The target is a Rieske domain-containing protein from Alphaproteobacteria. Its site spans several strands and their neighboring loops, mixing hydrophobic, aromatic and acidic side chains. The starting design is a 70-residue minibinder that meets it with two helices and adjoining loops. All structures here are models, and all effects on binding are calculated from them rather than measured.

Target sequence: MSECYVCKVEELADGDVRIVKESGIEIGVIHQGGAYYAYQNLCPHQGGPACEGLRLPQVVDVIGEGGLFVGQRFDEADMHIVCPWHGYEYHLTSGEHVCNAALKLRKFEVSTRDGGIYVHV

Starting binder: QNFLRREFLEKQAEKALEASRHSPGRVDDEEDRRSVIRYLRKIILFFEVYAPDLSRYLARFRALLREVEQ

Structure prediction before any mutation:
């Protein structure tokens, strides 16, 4: 297990992602909602660049009177990593696919020290 | 909080659009096609709700959706 320097904390603002290469793999380091996450930039579906798409909140249906569908909204507390190839969605906090927990992004631990961000590969 | 910052939304949208052009198999089977349609509709909804003034990104995602739906 090795430690890889990513950047200074001020160089990865909340909402941003940085792709780093270490030991022959690409790792997406994500700052979102005050926390850091790291996943391999490799979608288990067909090998797409999982970390280079949008991060989107969970969509929820809005149900009106009589049980009628009236529209959709977002649950901003439930963020997903979305692969830009086929739209496969993975929970930000776990890397597990939202509909099939057997599909998951490879997760790495992130730490900060002395003003730097590090990923543990 | 910071997922609503404009500069990050534009940056991430550009990357998503570029990555979508490099997915040669994305519409080859029906399951993948349905997944792409769902994904594009979600992105369009997201921009309509949070950044409707970013009309050029909305137009580009809507054009992709029309292409896939054919």
């Amino acid at each position: 297990m090795s430690e890889c320097y990513v950047c200074k904390v001020e160089e990865l603002a909340d909402g941003d992602v940085r792709i780093v290469k270490e030991s022959g793999i690409e790792i997406g380091v994500i700052h979102q909602g005050g926390a850091y996450y790291a996943y391999q930039n490799l979608c288990p579906h067909q090998g797409g660049p999982a970390c280079e798409g949008l991060r989107l909140p969970q969509v929820v249906d809005v149900i009106g009177e009589g049980g009628l569908f009236v529209g959709q909204r977002f649950d901003e507390a439930d963020m997903h990593i979305v692969c830009p190839w086929h739209g496969y969605e993975y929970h930000l906090t776990s890397g597990e696919h939202v509909c099939n927990a057997a599909l998951k992004l490879r997760k790495f631990e992130v730490s900060t020290r002395d003003g730097g961000i590090y990923v543990h590969v | 909080q910071n997922f609503l910052r404009r500069e990050f939304l534009e940056k991430q949208a550009e990357k998503a659009l570029e990555a979508s052009r490099h997915s040669p198999g994305r519409v080859d089977d029906e399951e993948d096609r349905r997944s792409v349609i769902r994904y594009l509709r979600k992105i369009i909804l997201f921009f309509e709700v949070y950044a409707p003034d970013l009309s050029r990104y909305l137009a580009r995602f809507r054009a992709l959706l029309r292409e896939v739906e054919q």

Each trial makes replacements in the best binder so far, the parent sequence, and is compared with it.

## Trial 1

K15V+Y50L is predicted to destabilize the complex. Val15 in the first helix rests against target Glu52, which lysine only grazed. In the second helix, Leu50 still meets target Phe74 but loses tyrosine's packing and hydrogen bond with Glu76, probably the costlier change. The parent sequence stays.

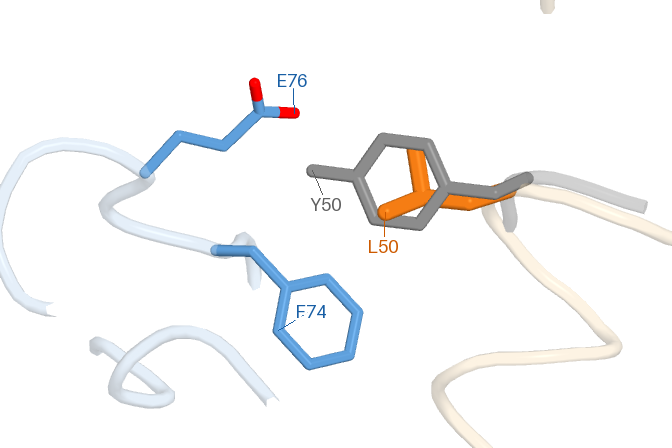
Y50L beside target Phe74 and Glu76, with the old side chain gray, the new one orange and target residues blue. The close-ups each come from a single predicted structure, whose polar contacts are dashed; the text counts only contacts that most of the models share.

## Trial 2

L9H+K11R leaves the modelled interface about as favorable as before and is not adopted. Arg11 preserves lysine's salt bridge to target Asp16, suggesting that either positive side chain serves. His9 gives up only a marginal contact with target Leu54.

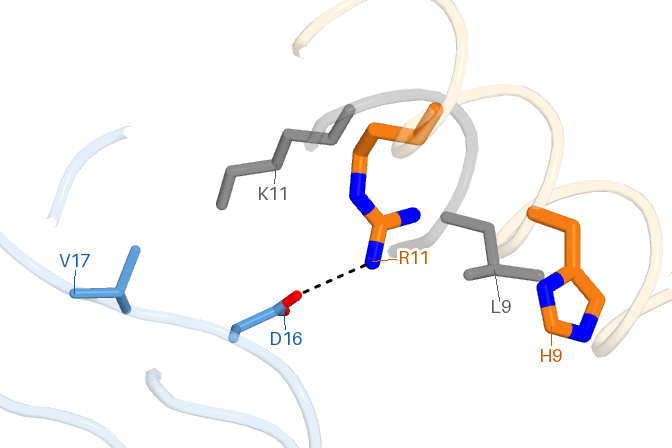
K11R and L9H with target Asp16 and Val17.

## Trial 3

S35A+K42Y+Y50F is disfavored by the calculation and is dropped. Ala35 cannot make serine's hydrogen bond to the target's His86 backbone, and Phe50 lacks the hydroxyl that bonded to Glu76. Tyr42 keeps lysine's packing but trades the salt bridge with target Glu89 for a hydrogen bond to His80. Preserved packing apparently does not compensate for these polar losses.

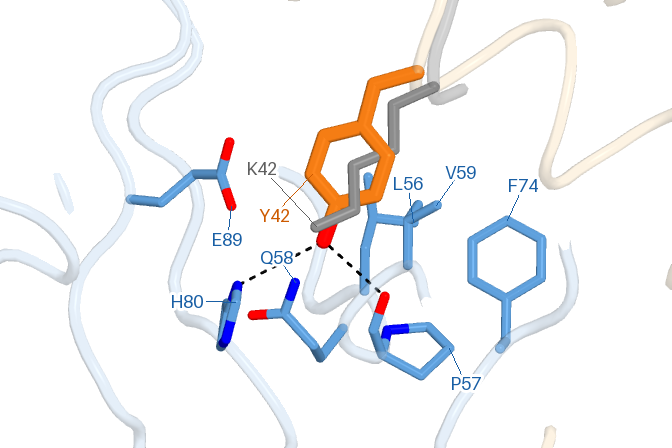
K42Y among target Leu56, Pro57, Val59, Phe74, His80 and Glu89.

## Trial 4

F3N+F8Y+G25T is predicted to impair binding and is rejected. In the N-terminal loop, Asn3 loses phenylalanine's packing against target Glu76. Tyr8 retains target Gly15 but leaves Ala13 and Asp16, while position 25 has no stable contact either way. Reduced aromatic packing may be responsible.

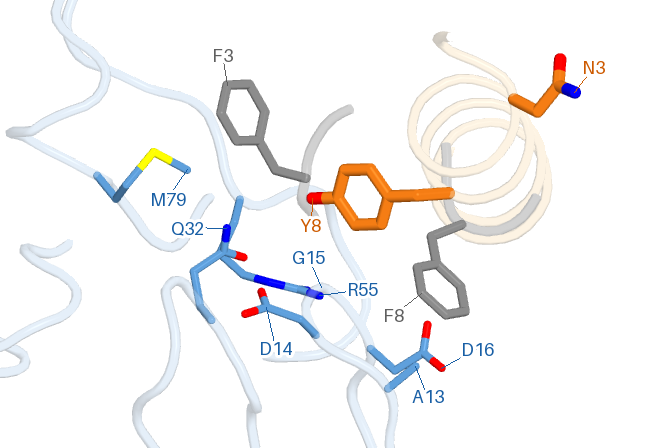
F8Y and F3N near target Ala13, Gly15, Asp16 and Met79.

## Trial 5

With L4R+L17V, the modelled interface improves, and this design becomes the parent sequence. Leu4 had no lasting contact, whereas Arg4 forms a salt bridge with target Glu76. Neighboring Phe3 gains packing against target Pro57 and Met79, although Phe8 loses some contacts. Position 17 remains off the interface, so the new charge pair is the likelier cause, though it is not tested alone.

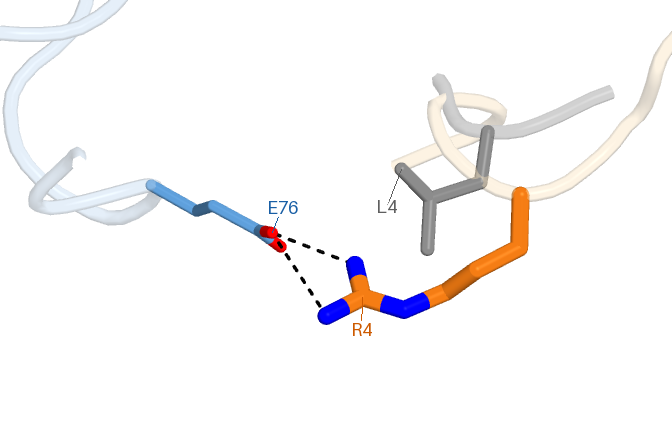
L4R beside target Glu76, with the old binder superimposed on the new pose.

## Trial 6

A19I+D32L is computed to be unfavorable and is discarded. Ile19 in the first helix extends alanine's contact with target Pro84 to Gly53 and Leu54. Leu32 in the second helix still lies against target His86 but cannot make aspartate's hydrogen bonds to His45 and Gln46. Binder Ser23 and Pro24 also lose contacts with the target's Pro84–Trp85 loop. These losses seem to outweigh the added packing.

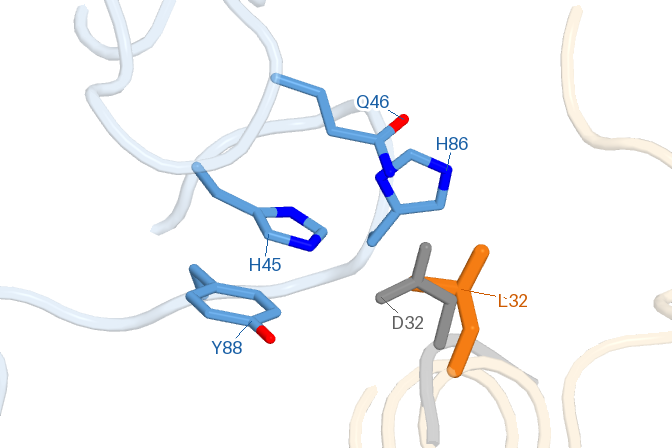
D32L facing target His45, Gln46, His86 and Tyr88.

## Trial 7

The calculation disfavors F3Y+S35N, so the parent sequence stands. Tyr3 loses phenylalanine's contacts with target Pro57, Glu76 and Met79, perhaps because its hydroxyl fits poorly there. Asn35 only brushes target His86 and does not reproduce serine's backbone hydrogen bond. Even chemically similar side chains can fail to preserve an interaction.

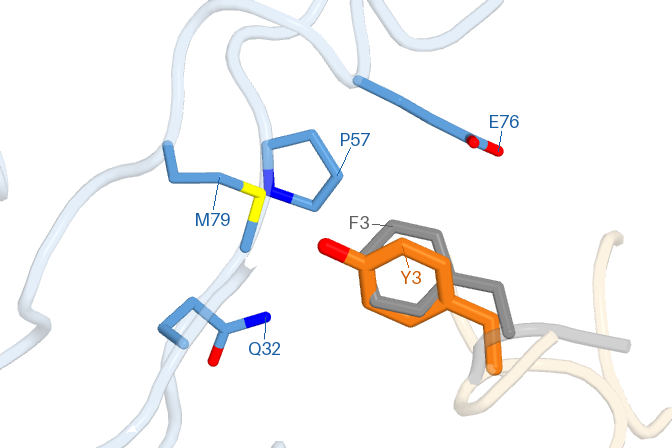
F3Y near target Gln32, Pro57, Glu76 and Met79.

## Trial 8

Q1N+Y39F+I43L is predicted to stabilize the complex, and all three replacements are carried forward. Asn1 hydrogen-bonds to target Glu76, which glutamine scarcely reached. In the second helix, Phe39 keeps tyrosine's packing on target Val82 and Gly87 but not Pro84, and Leu43 lightly touches Leu54 as well as Leu56. The new hydrogen bond or the removal of a hydroxyl from a nonpolar patch could explain the gain.

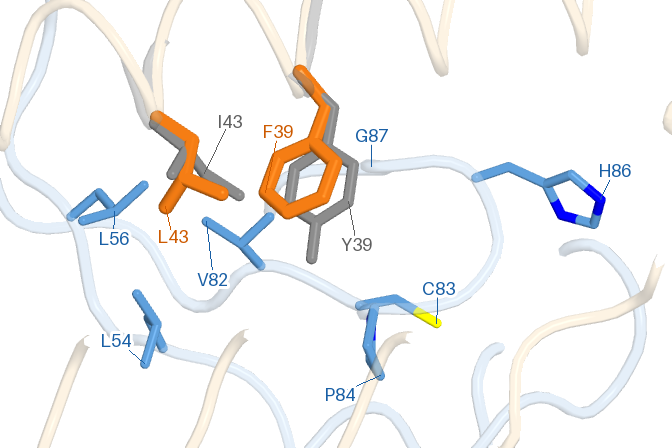
Y39F and I43L with target Leu54, Leu56, Val82, Pro84 and Gly87.

## Trial 9

The modelled interface deteriorates sharply with E10R+A19I, which is not kept. Position 10 has no stable target contact before or after. Ile19 reaches target Gly53 and Leu54 but leaves Pro84, and binder Asn2 and Phe3 lose contacts farther away. The larger side chain may disturb how the first helix sits, though the charge reversal could also contribute.

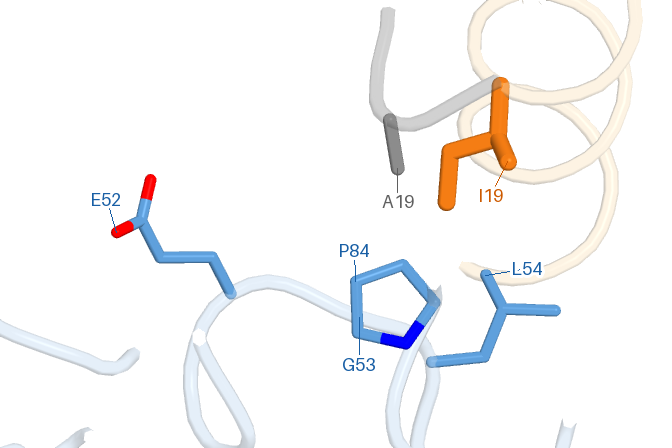
A19I beside target Glu52, Gly53, Leu54 and Pro84.

## Trial 10

F3I+F39D is predicted to impair binding severely and is dropped. Ile3 makes none of phenylalanine's contacts with target Pro57, Glu76 and Met79, and binder Arg4 loses its salt bridge. Asp39 gives up packing on target Val82 and brings a negative charge close to Glu89, which probably repels it.

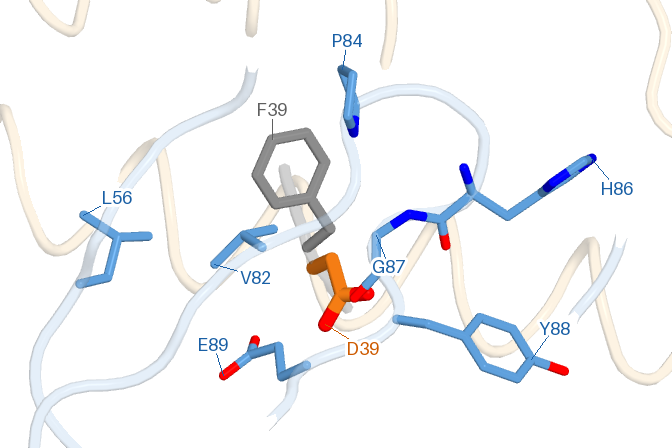
F39D among target Val82, Gly87 and Glu89.

## Trial 11

N2V+R6P+R34A is strongly disfavored by the calculation and is rejected. Val2 loses asparagine's hydrogen bond to the target's Asp14 backbone, the binder shifts, and Phe3 comes away from its patch. Positions 6 and 34 have no steady target contacts, but proline may distort the start of the first helix.

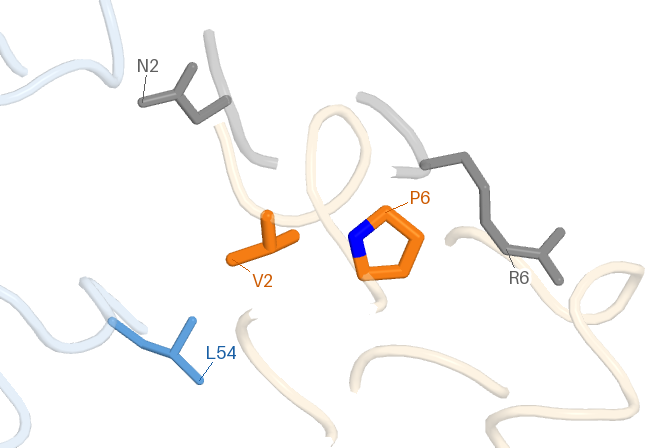
N2V and R6P with target Leu54, the old binder superimposed on the new pose.

## Trial 12

F8Y+A19I+D32L is predicted to destabilize the complex, leaving the parent sequence in place. Tyr8 lies on target Gly15 as phenylalanine did. As in trial 6, Ile19 adds packing on target Gly53 and Leu54, Leu32 forfeits the hydrogen bonds to His45 and Gln46, and binder Ser23 and Pro24 lose their loop contacts. The repetition points toward the shared replacements.

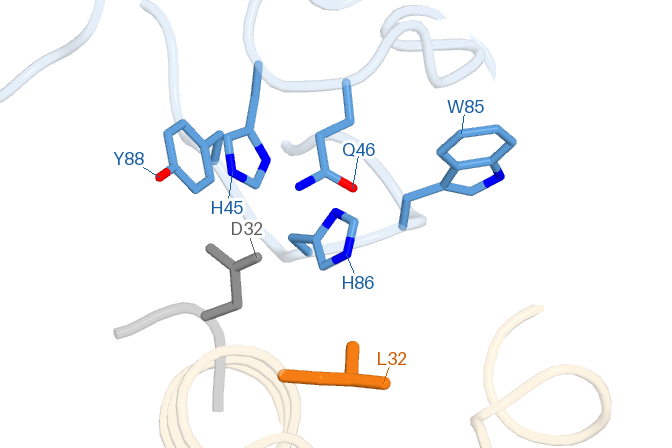
D32L with target His45, Gln46, Trp85 and His86.

## Trial 13

K15A+V36T+R38E is computed to be highly unfavorable and is discarded. Ala15 loses lysine's packing on target Leu54, though it also removes a positive charge near Arg55. Thr36 exchanges valine's packing on target His86 for a hydrogen bond between backbones, and Glu38 loses arginine's faint contact with Gly87. Binder Asn2, Arg4 and Ser23 lose polar contacts too, suggesting a widespread loosening.

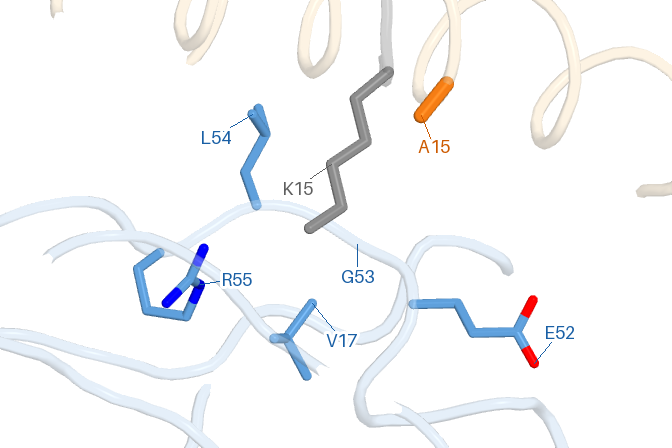
K15A near target Glu52, Leu54 and Arg55.

## Trial 14

With R4W+P24N+D32N, the modelled interface deteriorates markedly, and the parent sequence is retained. Trp4 loses the salt bridge to target Glu76, and Asn24 loses proline's packing on Trp85. Asn32 hydrogen-bonds to target His86 instead of His45 and Gln46, so a neutral amide does not appear to substitute for aspartate. The binder also shifts, making the individual effects hard to separate.

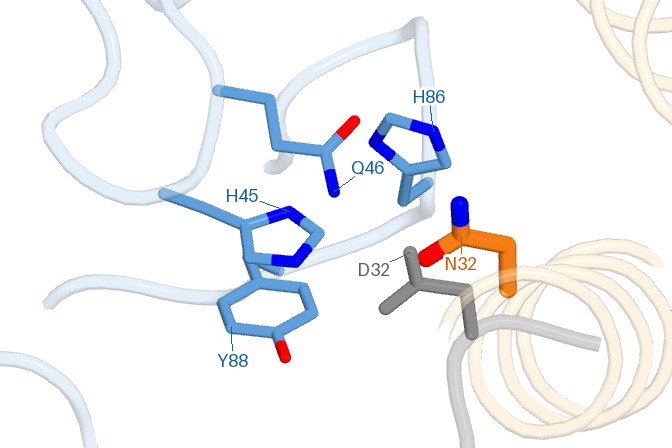
D32N facing target His45, Gln46, His86 and Tyr88.

## Trial 15

K11R+D32L is predicted to impair binding greatly and is not adopted. Arg11 maintains the salt bridge to target Asp16, while Leu32 again loses the hydrogen bonds to His45 and Gln46, and binder Ser23 its bond to Pro84. Because K11R appeared harmless in trial 2, albeit in an earlier parent sequence, D32L is the probable cause.

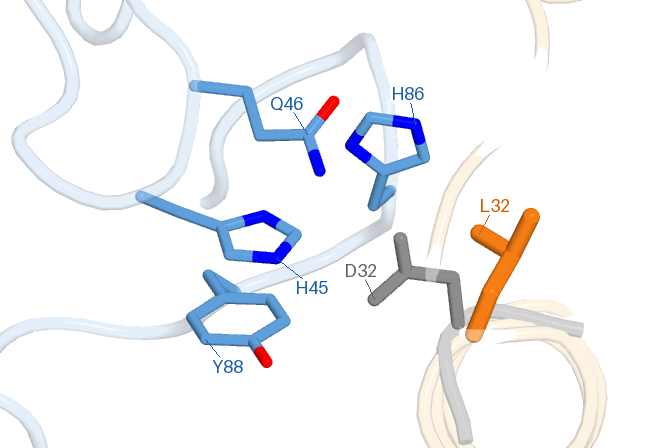
D32L beside target His45, Gln46, His86 and Tyr88.

## Trial 16

The calculation strongly disfavors K42L+Y50W, and the parent sequence stays. Lys42 lay across target Leu56, Val59 and Phe74 while bonding to Glu89 and the Pro57 backbone, but the shorter, uncharged leucine keeps only Leu56. Trp50 packs against target Phe74 yet loses Glu76. Both positions appear to need a polar tip as well as a nonpolar surface.

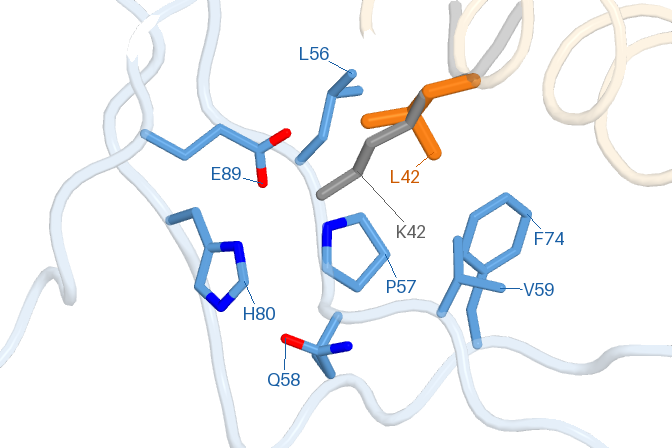
K42L among target Leu56, Pro57, Val59, Phe74 and Glu89.

## The resulting design

The best design comes from trial 8 and carries Q1N+L4R+L17V+Y39F+I43L. It is predicted to bind better than the starting design, with a confidently modelled interface.

Final binder: NNFRRREFLEKQAEKAVEASRHSPGRVDDEEDRRSVIRFLRKLILFFEVYAPDLSRYLARFRALLREVEQ

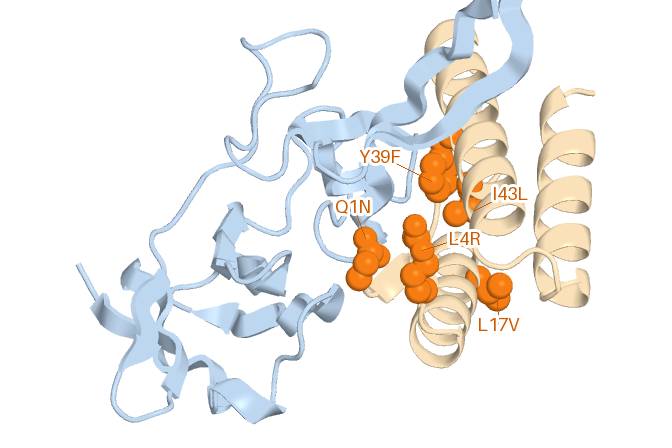
The final complex, with the target pale blue, the binder pale orange and side chains that differ from the start as orange spheres.

## What the target wants

Since replacements were tested in groups, preferences at single positions are inferences. The predictions favor surrounding target Glu76 with complementary binder groups: hydrogen bonds from Asn1 and Tyr50 and a positive charge at Arg4. Beside them, Phe3 covers target Pro57 and Met79, Asn2 bonds to the Asp14 backbone, and lysine or arginine at binder position 11 pairs with Asp16.

Along the second helix, the predictions favor Asp32 facing target His45 and Gln46, small Ser35 bonding to the His86 backbone, and nonpolar Val36 and Phe39 against His86 and Val82, respectively. Long, positive Lys42 reaches target Glu89, while binder Leu45, Phe46, Val49 and Tyr50 pack around Phe74. A small residue at binder position 19, with Ser23 and Pro24, suits the target's Pro84–Trp85 loop.

The calculations argue against trading polar partners for hydrophobic bulk at binder positions 4, 32, 42 and 50, replacing Phe3, enlarging Ala19, or placing a negative charge near target Glu89.